# Designing a nanobody interface against PqqD

The target was coenzyme PQQ synthesis protein D (PqqD) from *Terriglobus*: MLKNMAIEIRGDSVIRRAEGWLSAWVGEELVMMSADTGTCISLSPTGGRTWELLETPRQLDSLVDELVHEYGATDDEVRTDVLTFLERLQKEGGITVGESTAA

The starting binder was a nanobody (VHH): QVQLVESGGGLVQAGGSLRLSCAASGRTSSIYVVGWFRQAPGKEREIVGAIRWSDGSTYYADSVRGRVTISRDYAQNTVYLQMNSLKPEDTAVYYCAAQGGIGIVNYADEEQYVYWGQGTQVTVSS

The two are predicted to dock like this:
Amino acid sequence: MLKNMAIEIRGDSVIRRAEGWLSAWVGEELVMMSADTGTCISLSPTGGRTWELLETPRQLDSLVDELVHEYGATDDEVRTDVLTFLERLQKEGGITVGESTAA
Amino acid sequence: QVQLVESGGGLVQAGGSLRLSCAASGRTSSIYVVGWFRQAPGKEREIVGAIRWSDGSTYYADSVRGRVTISRDYAQNTVYLQMNSLKPEDTAVYYCAAQGGIGIVNYADEEQYVYWGQGTQVTVSS
């Protein structure tokens, strides 16, 4: 099994939308399309909300805090789900992960 | 978290029918898609079909289309897999799985299913 080739996502990691993706809600799913490759990705309702929150770059901790507030689940549950989602989205080229500039 | 428990598996003769159940518990409001998968001995696990929790829209793999029906009982948080005209090649462990409320949606891609049941054995004798 290949190791995860993406940068490890930490609480202070900065999550940002990758360039070249168009998106629109189609019913309750957010559909992303790569202008460069034509790849389409459908996001669940909360996945689509996460994409909306990434209109501006956010640290993972900030993103999790916002979703905990909106979603009504525990921090640990949201963090686990968000990390899994972000790793998959990174693999598809939808986001980039950087280090905190404050460090 | 979400727990999924399959039931209804067993031994059935070829040409017969069987209904599998998948009972969901825990934070069931976080379920977006429920899928049925199966794994025959020595083979990779494969999608059978899926149902979207919110509106009951269904997806079926080509290999089983016309012979299976997936439905949901909203009151009991239960999904069913009705299988008809069973063949020996349908012998497998059948798994219920769910895609959560935050994720990439792809009905056939098992990587998008984050919650999994323990499986129930279906054996079709000739």
């Amino acid at each position: 099994m290949l190791k995860n080739m993406a940068i490890e996502i930490r609480g202070d990691s900065v999550i940002r939308r990758a360039e070249g993706w168009l998106s629109a809600w189609v019913g309750e799913e957010l559909v992303m399309m790569s202008a460069d490759t034509g790849t389409c990705i459908s996001l669940s309702p909360t996945g689509g909300r996460t994409w909306e929150l990434l209109e501006t770059p956010r640290q993972l901790d900030s993103l999790v805090d916002e979703l905990v507030h909106e979603y009504g689940a525990t921090d640990d549950e949201v963090r686990t789900d968000v990390l899994t989602f972000l790793e998959r989205l990174q693999k598809e080229g939808g986001i980039t992960v950087g280090e905190s500039t404050a460090a | 978290q979400v727990q999924l428990v399959e039931s209804g598996g067993g031994l059935v003769q070829a040409g017969g029918s069987l209904r599998l159940s998948c009972a969901a518990s825990g934070r069931t409001s976080s379920i977006y898609v429920v899928g049925w998968f199966r794994q025959a001995p020595g083979k990779e696990r494969e999608i059978v079909g899926a149902i979207r929790w919110s509106d009951g829209s269904t997806y079926y793999a080509d290999s089983v289309r016309g012979r299976v029906t997936i439905s949901r009982d909203y009151a009991q948080n239960t999904v069913y897999l009705q299988m008809n005209s069973l063949k020996p090649e349908d012998t497998a462990v059948y798994y219920c799985a769910a895609q959560g409320g935050i994720g990439i949606v792809n009905y056939a891609d098992e990587e998008q299913y984050v919650y999994w049941g323990q499986g129930t054995q279906v054996t079709v004798s000739s």

Residues are numbered sequentially along each chain, without an antibody numbering scheme. All structures and effects on binding described here were computed, and none was measured in the laboratory.

The site on PqqD had an exposed stretch of backbone from Ser42 to Ser44, an acidic pair at Glu28 and Glu29, and a helical face bearing hydrophobic Phe85 and Leu89 and basic Arg88 and Lys91. In the starting model, the binder's CDR3 loop hydrogen-bonded to the backbone stretch and laid Ile102 and Ile104 against the helical face, while CDR1 and CDR2 met the acidic pair.

Each variant was made from, and compared with, the best design up to that point, called the parent sequence.

## CDR1 and the central backbone pairing

The double swap Y32K+G103L was far inferior by the score. In the parent sequence, binder Tyr32 lay against target Glu28, Glu29, Ser44 and Pro45, and binder Gly103 hydrogen-bonded to Ser44. The variant could not be placed reliably on PqqD, so its contacts were unknown, and neither swap could be blamed alone.

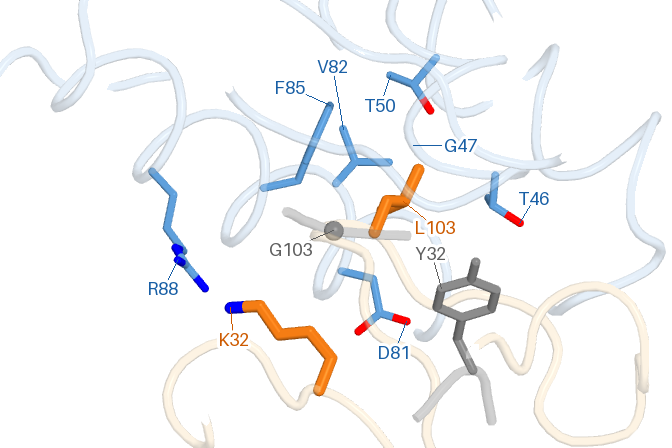
Y32K+G103L, with old side chains in gray, new ones in orange and target residues, including Thr46, Asp81 and Phe85, in blue. Each close-up shows one of several predicted models, with close polar atoms joined by dashes; only those that persist from model to model count as bonds in the text.

E111N left predicted binding about the same and was not kept. Binder Glu111 had formed a salt bridge with target Lys91, whereas the neutral asparagine made a backbone hydrogen bond with target Arg88. A salt bridge also appeared between binder Arg27 and target Asp81, so gains may have offset the loss.

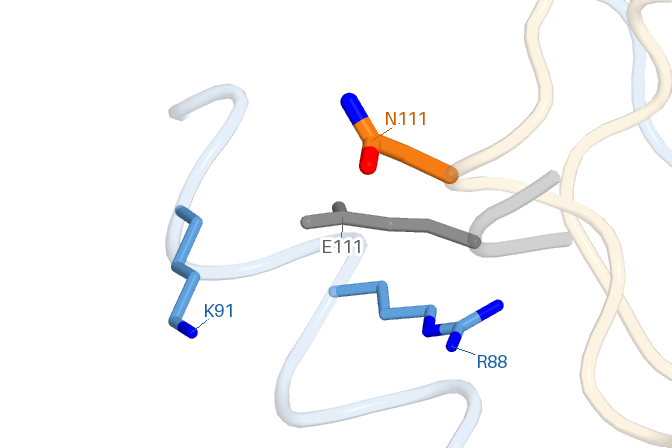
E111N beside target Arg88 and Lys91.

G103Q was predicted to impair binding. Glutamine preserved the backbone hydrogen bonds that glycine had made with target Ser44, so lost bonds did not explain the result. One inference is that a long side chain was hard to accommodate where the two backbones ran close together.

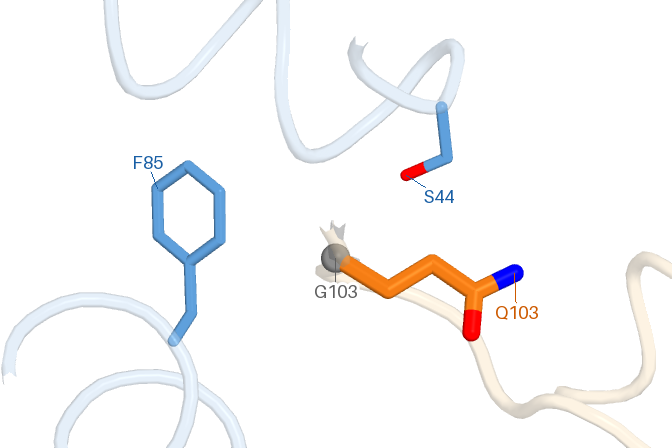
G103Q with target Ser44 and Phe85.

With Y32W, the modelled interface deteriorated sharply. Tryptophan still touched target Ser44 but lost the tyrosine's packing against Glu28, Glu29 and Pro45, along with its hydrogen bond to Glu29. Binder Ser54 also lost its bond to Glu28. The larger ring apparently could not reproduce the fit of tyrosine, whose hydroxyl is a good donor to a carboxylate.

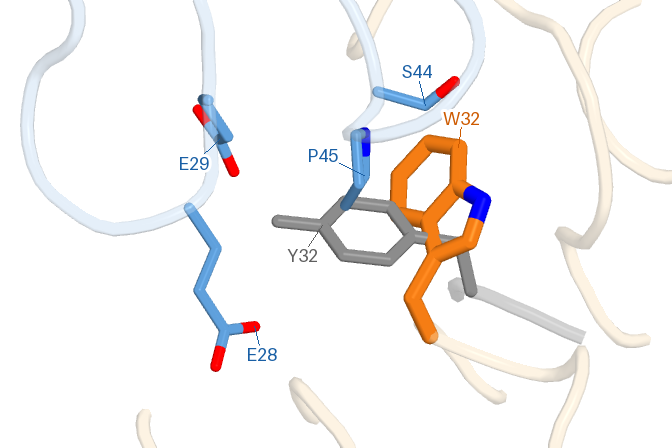
Y32W among target Glu28, Glu29, Ser44 and Pro45.

## The charged flanks

D109N+Q112E was superior by the score and became the parent sequence. Binder Gln112 had only grazed target Arg88, but glutamate formed a salt bridge with it. Position 109 had no lasting contact with PqqD before or after. The new charge pair was the likelier source of the gain, although the swaps were not tested separately.

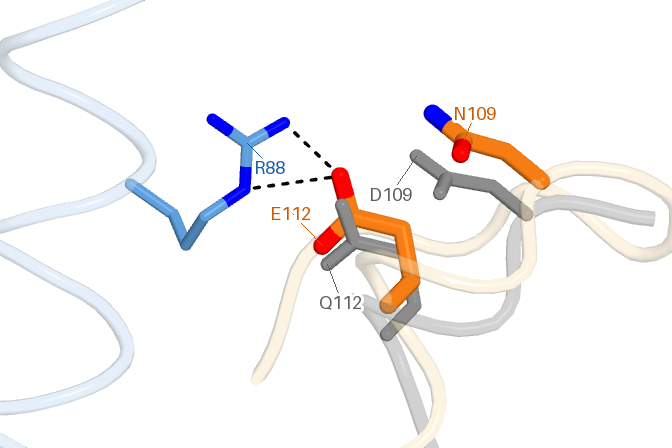
D109N+Q112E with target Arg88.

Predicted binding was impaired by D55S. Binder Asp55 had sat near target Glu28, an apparent repulsion, and serine made only a glancing contact there. However, Glu28 also lost its packing with binder Tyr32 and a salt bridge with binder Arg52. Relieving one unfavorable pairing may have cost more in the surrounding network than it saved.

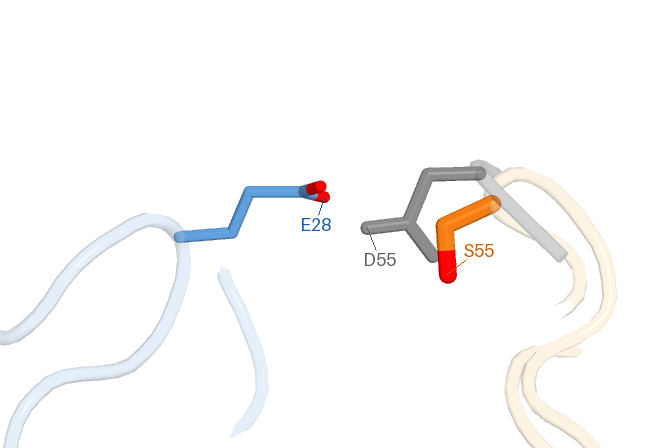
D55S next to target Glu28.

## CDR3 along the strand and helices

V105L proved far inferior by the score. Like valine, leucine rested against target Glu29, Ser42, Leu43 and Ser44 and paired its backbone with Ser42. The visible loss lay elsewhere, between binder Tyr32 and target Glu28. That hardly explained so large a penalty, though the compact, beta-branched valine may have better suited an extended backbone beside the target strand.

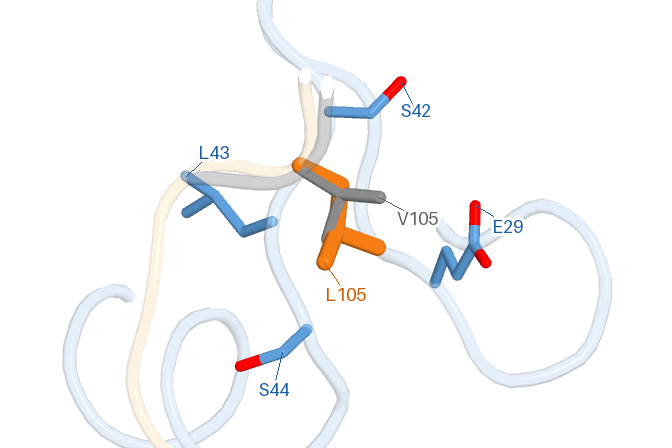
V105L against target Glu29, Ser42, Leu43 and Ser44.

The swap G101R was predicted to improve binding and was carried forward. Arginine kept the backbone hydrogen bond that glycine had made to target Ser44. No new steady contact appeared in this comparison, so the contacts left the gain unexplained.

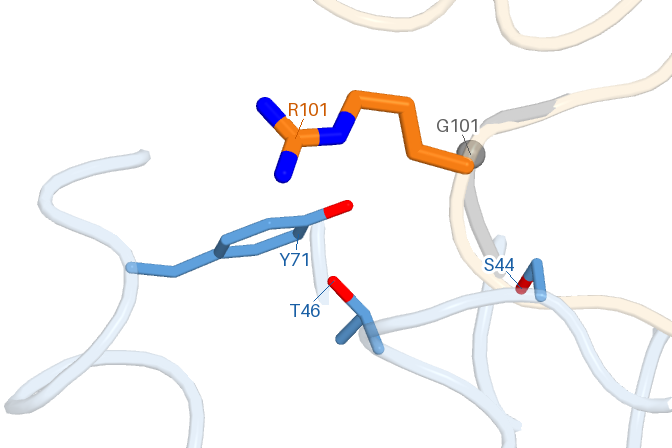
G101R near target Ser44, Thr46 and Tyr71.

The modelled interface deteriorated greatly with N109A+E112D. Binder Asn109 had brushed target Arg88 and alanine no longer did, while Asp112 retained the salt bridge to that arginine. Aspartate is one methylene shorter than glutamate and may have made the bridge with poorer geometry, but an effect of Ala109 on the loop was also possible.

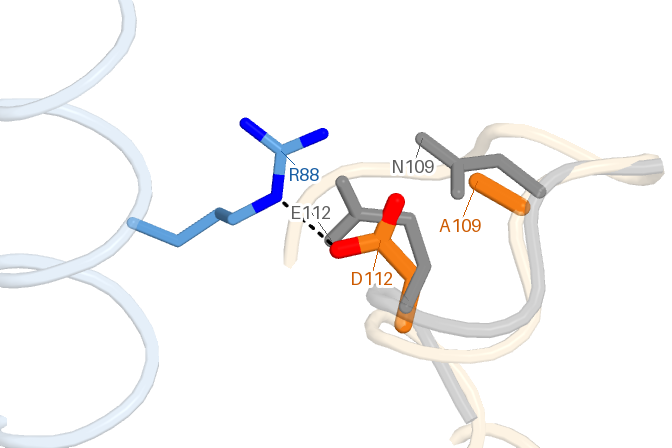
N109A+E112D with target Arg88.

G103M was predicted to impair binding severely. The backbone hydrogen bonds to target Ser44 again survived. Since polar glutamine and nonpolar methionine had both fared poorly here, side-chain size seemed a better explanation than polarity.

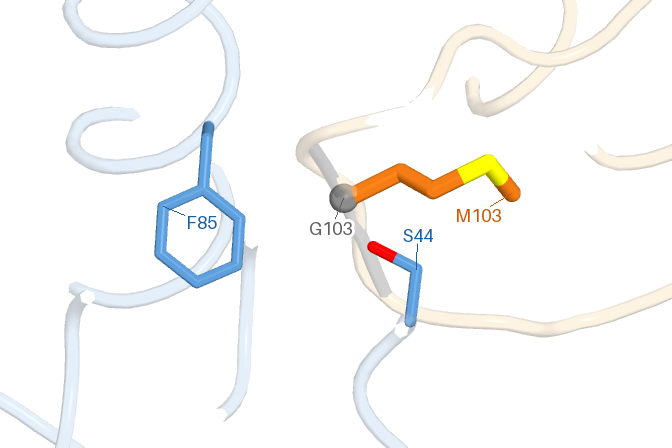
G103M beside target Ser44 and Phe85.

Y107P scored about level with the parent sequence and was not adopted. Binder Tyr107 had only skimmed target Glu29, and proline made no persistent contact. Elsewhere, binder Ile102 gained packing against target Val82, binder Glu112 came near the like-charged target Glu92, and binder Arg52 lost its bridge to target Glu28. The tyrosine ring at 107 appeared to contribute little.

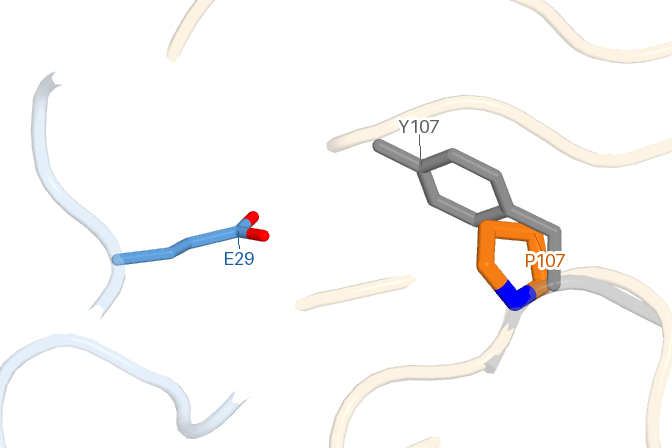
Y107P with target Glu29.

I102W made no appreciable difference to predicted binding, so isoleucine stayed. Binder Ile102 had packed against target Thr46, Asp81 and Phe85. Tryptophan kept these, reached Leu67, Tyr71, Val78 and Val82, and hydrogen-bonded to Thr50 and the Thr46 backbone. Binder Arg101 also gained contact with Thr46. Against this, binder Ile104 lost its packing on Phe85, and binder Glu112 approached target Glu92. These costs may have cancelled the benefit of a wider footprint.

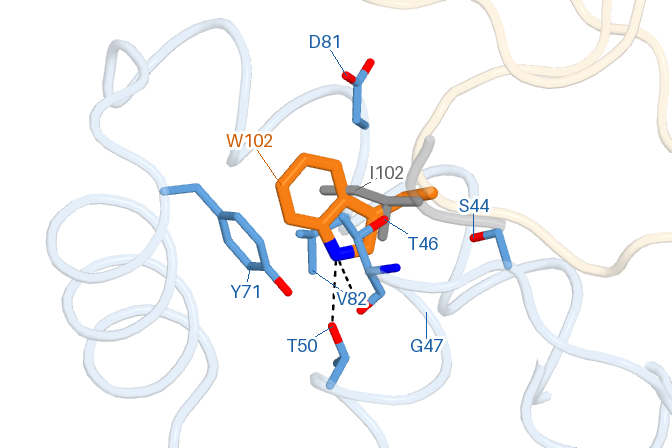
I102W among target residues including Thr46, Thr50, Tyr71 and Val82.

G103S was essentially neutral by the score, and glycine was retained. Serine made the same backbone hydrogen bonds to target Ser44. Its tolerance showed that glycine was not strictly required, and suggested that there was room for a small side chain.

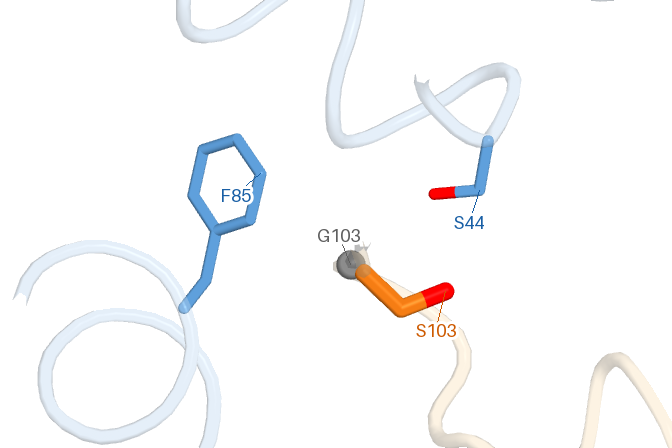
G103S with target Ser44 and Phe85.

## The acidic helix edge and CDR2

With S30R+R101D, predicted binding held about steady, and the parent sequence stood. Binder Ser30 had scarcely reached target Asp81, whereas Arg30 formed a salt bridge with it. Binder Asp101 kept the backbone bond to target Ser44 but put a negative charge near Asp81, and binder Ile102 gained contact with target Val82. Attraction and repulsion may have balanced, though neither swap was examined alone.

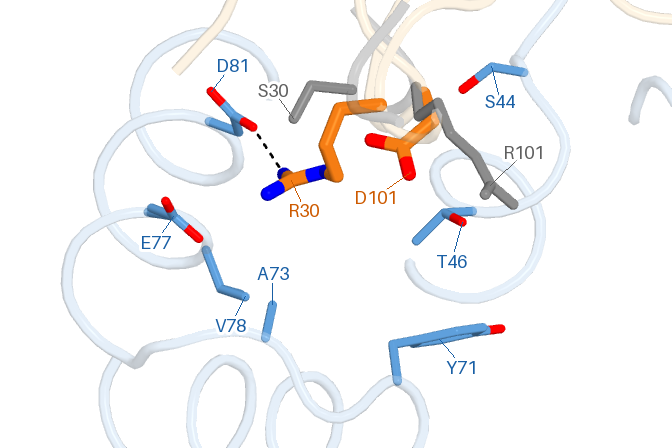
S30R+R101D near target residues including Ser44, Tyr71, Glu77 and Asp81.

The modelled interface improved with W53L, which entered the parent sequence. Neither tryptophan nor leucine at this CDR2 position was in sustained contact with PqqD. The close approach of binder Asp55 to target Glu28 disappeared, however, so the benefit may have been indirect, arising from a shift in the loop that eased repulsion while retaining the aspartate.

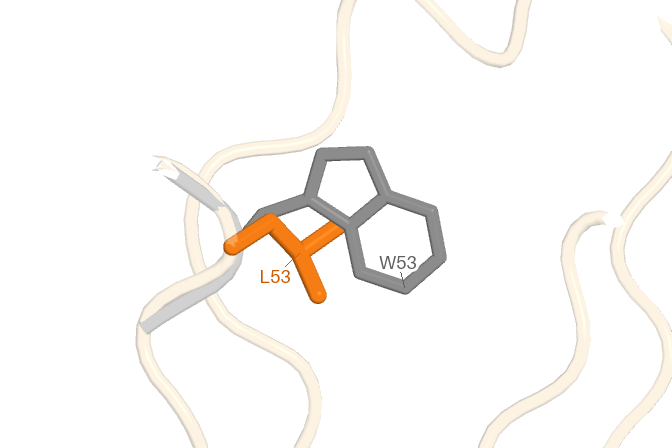
W53L, with no target residue close enough to be drawn.

## The loops around target Ser44

R27V+G103F was far inferior by the score. Binder Arg27 had formed salt bridges with target Glu77 and Asp81, and valine engaged neither. Binder Phe103 kept the backbone bonds and pressed against target Ser44, while binder Tyr32 lost its packing on both Ser44 and Glu28. Added contact between binder Ile102 and target Val82 did not compensate. Lost charge pairing, crowding at 103, or both could have been responsible.

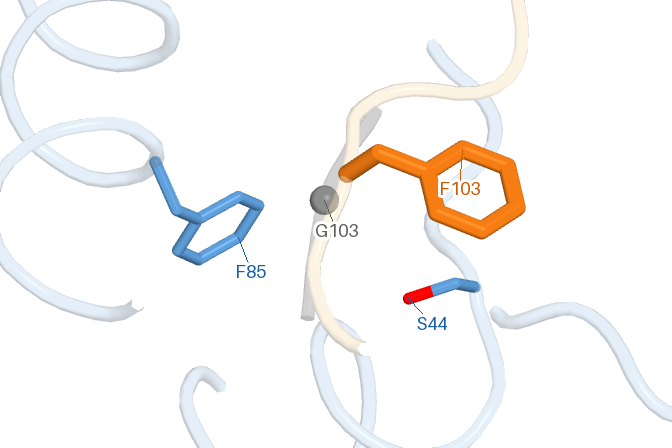
The G103F swap with target Ser44 and Phe85.

G103D+E111D was predicted to impair binding greatly. Binder Asp103 kept the bonds to target Ser44 and gained a salt bridge with target Arg88. Binder Glu111 had bridged to both Arg88 and Lys91, despite lying near target Glu92, but the shorter Asp111 merely grazed Arg88.

Contacts at the target's acidic pair shifted too. Glu29 lost packing with binder Val105 and gained a hydrogen bond from binder Tyr107, while Glu28 gained packing with binder Arg52 and again lay near binder Asp55. The new salt bridge apparently did not repay the wider disturbance, which could not be assigned to either swap alone.

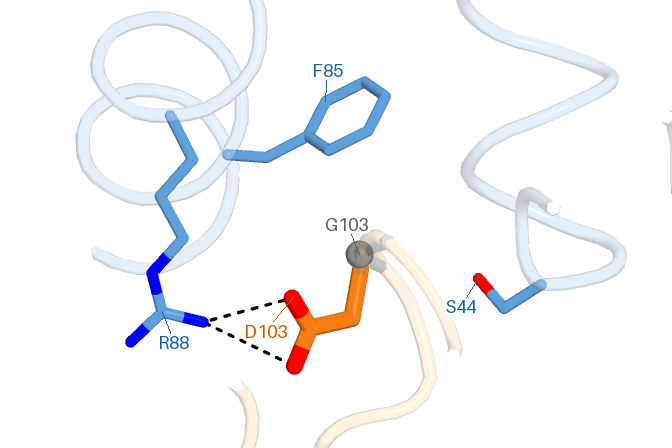
The G103D swap with target Ser44, Phe85 and Arg88.

Y32G caused a large deterioration of the modelled interface. Binder Tyr32 had hydrogen-bonded to target Glu28 and Glu29 and packed against both, as well as Ser44 and Pro45. Glycine maintained none of this. Together with the tryptophan variant, the result suggested that this spot called for the particular size and hydrogen bonding of tyrosine.

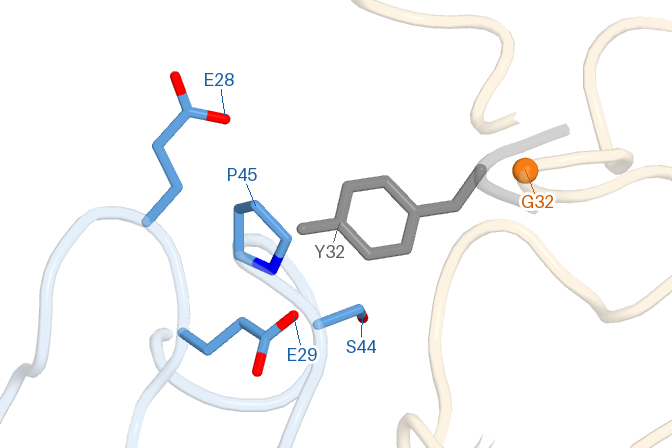
Y32G among target Glu28, Glu29, Ser44 and Pro45.

## The whole interface

The best design carried W53L+G101R+D109N+Q112E. It was far superior to the starting nanobody by the score, and its interface was predicted with confidence.

Its sequence was: QVQLVESGGGLVQAGGSLRLSCAASGRTSSIYVVGWFRQAPGKEREIVGAIRLSDGSTYYADSVRGRVTISRDYAQNTVYLQMNSLKPEDTAVYYCAAQGRIGIVNYANEEEYVYWGQGTQVTVSS

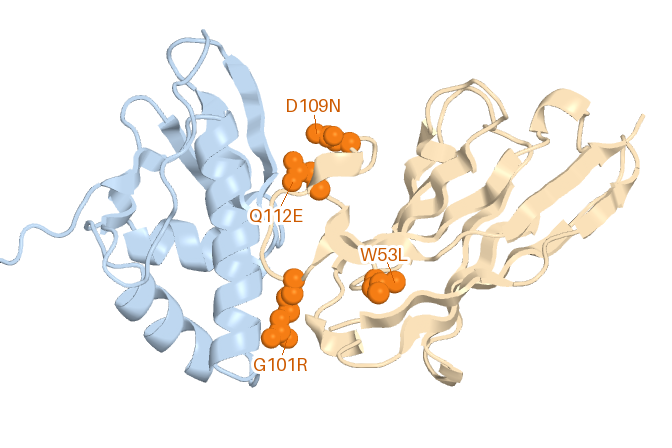
The final complex, with PqqD in pale blue, the nanobody in pale orange and side chains that differ from the start as orange spheres.

The predictions favored a binder whose CDR3 paired its backbone with target Ser42 and Ser44, using valine at 105 and a small residue, glycine or serine, at 103. Hydrophobic side chains at binder positions 102 and 104 covered the surface around target Phe85. Isoleucine served at both, and tryptophan at 102 was tolerated without benefit. Arginine was preferred to glycine at 101, where it lay against target Tyr71 in the final model, and leucine was preferred to tryptophan at 53.

Around this core, the models favored polar partners for the target's charges. Binder Tyr32, Arg52 and Ser54 met target Glu28 and Glu29, and binder Arg27 paired with target Glu77 and Asp81. Binder Glu111 and Glu112 faced the basic patch of Arg88 and Lys91, although asparagine was tolerated at 111 in the starting design.

The predictions argued against replacing Tyr32, putting a long or bulky side chain at 103, exchanging Val105 for leucine, or changing Asp55 to serine. Shortening either glutamate to aspartate was also suspect, though tested only in double swaps. Extra contacts were no guarantee of better predicted binding when neighboring ones were lost.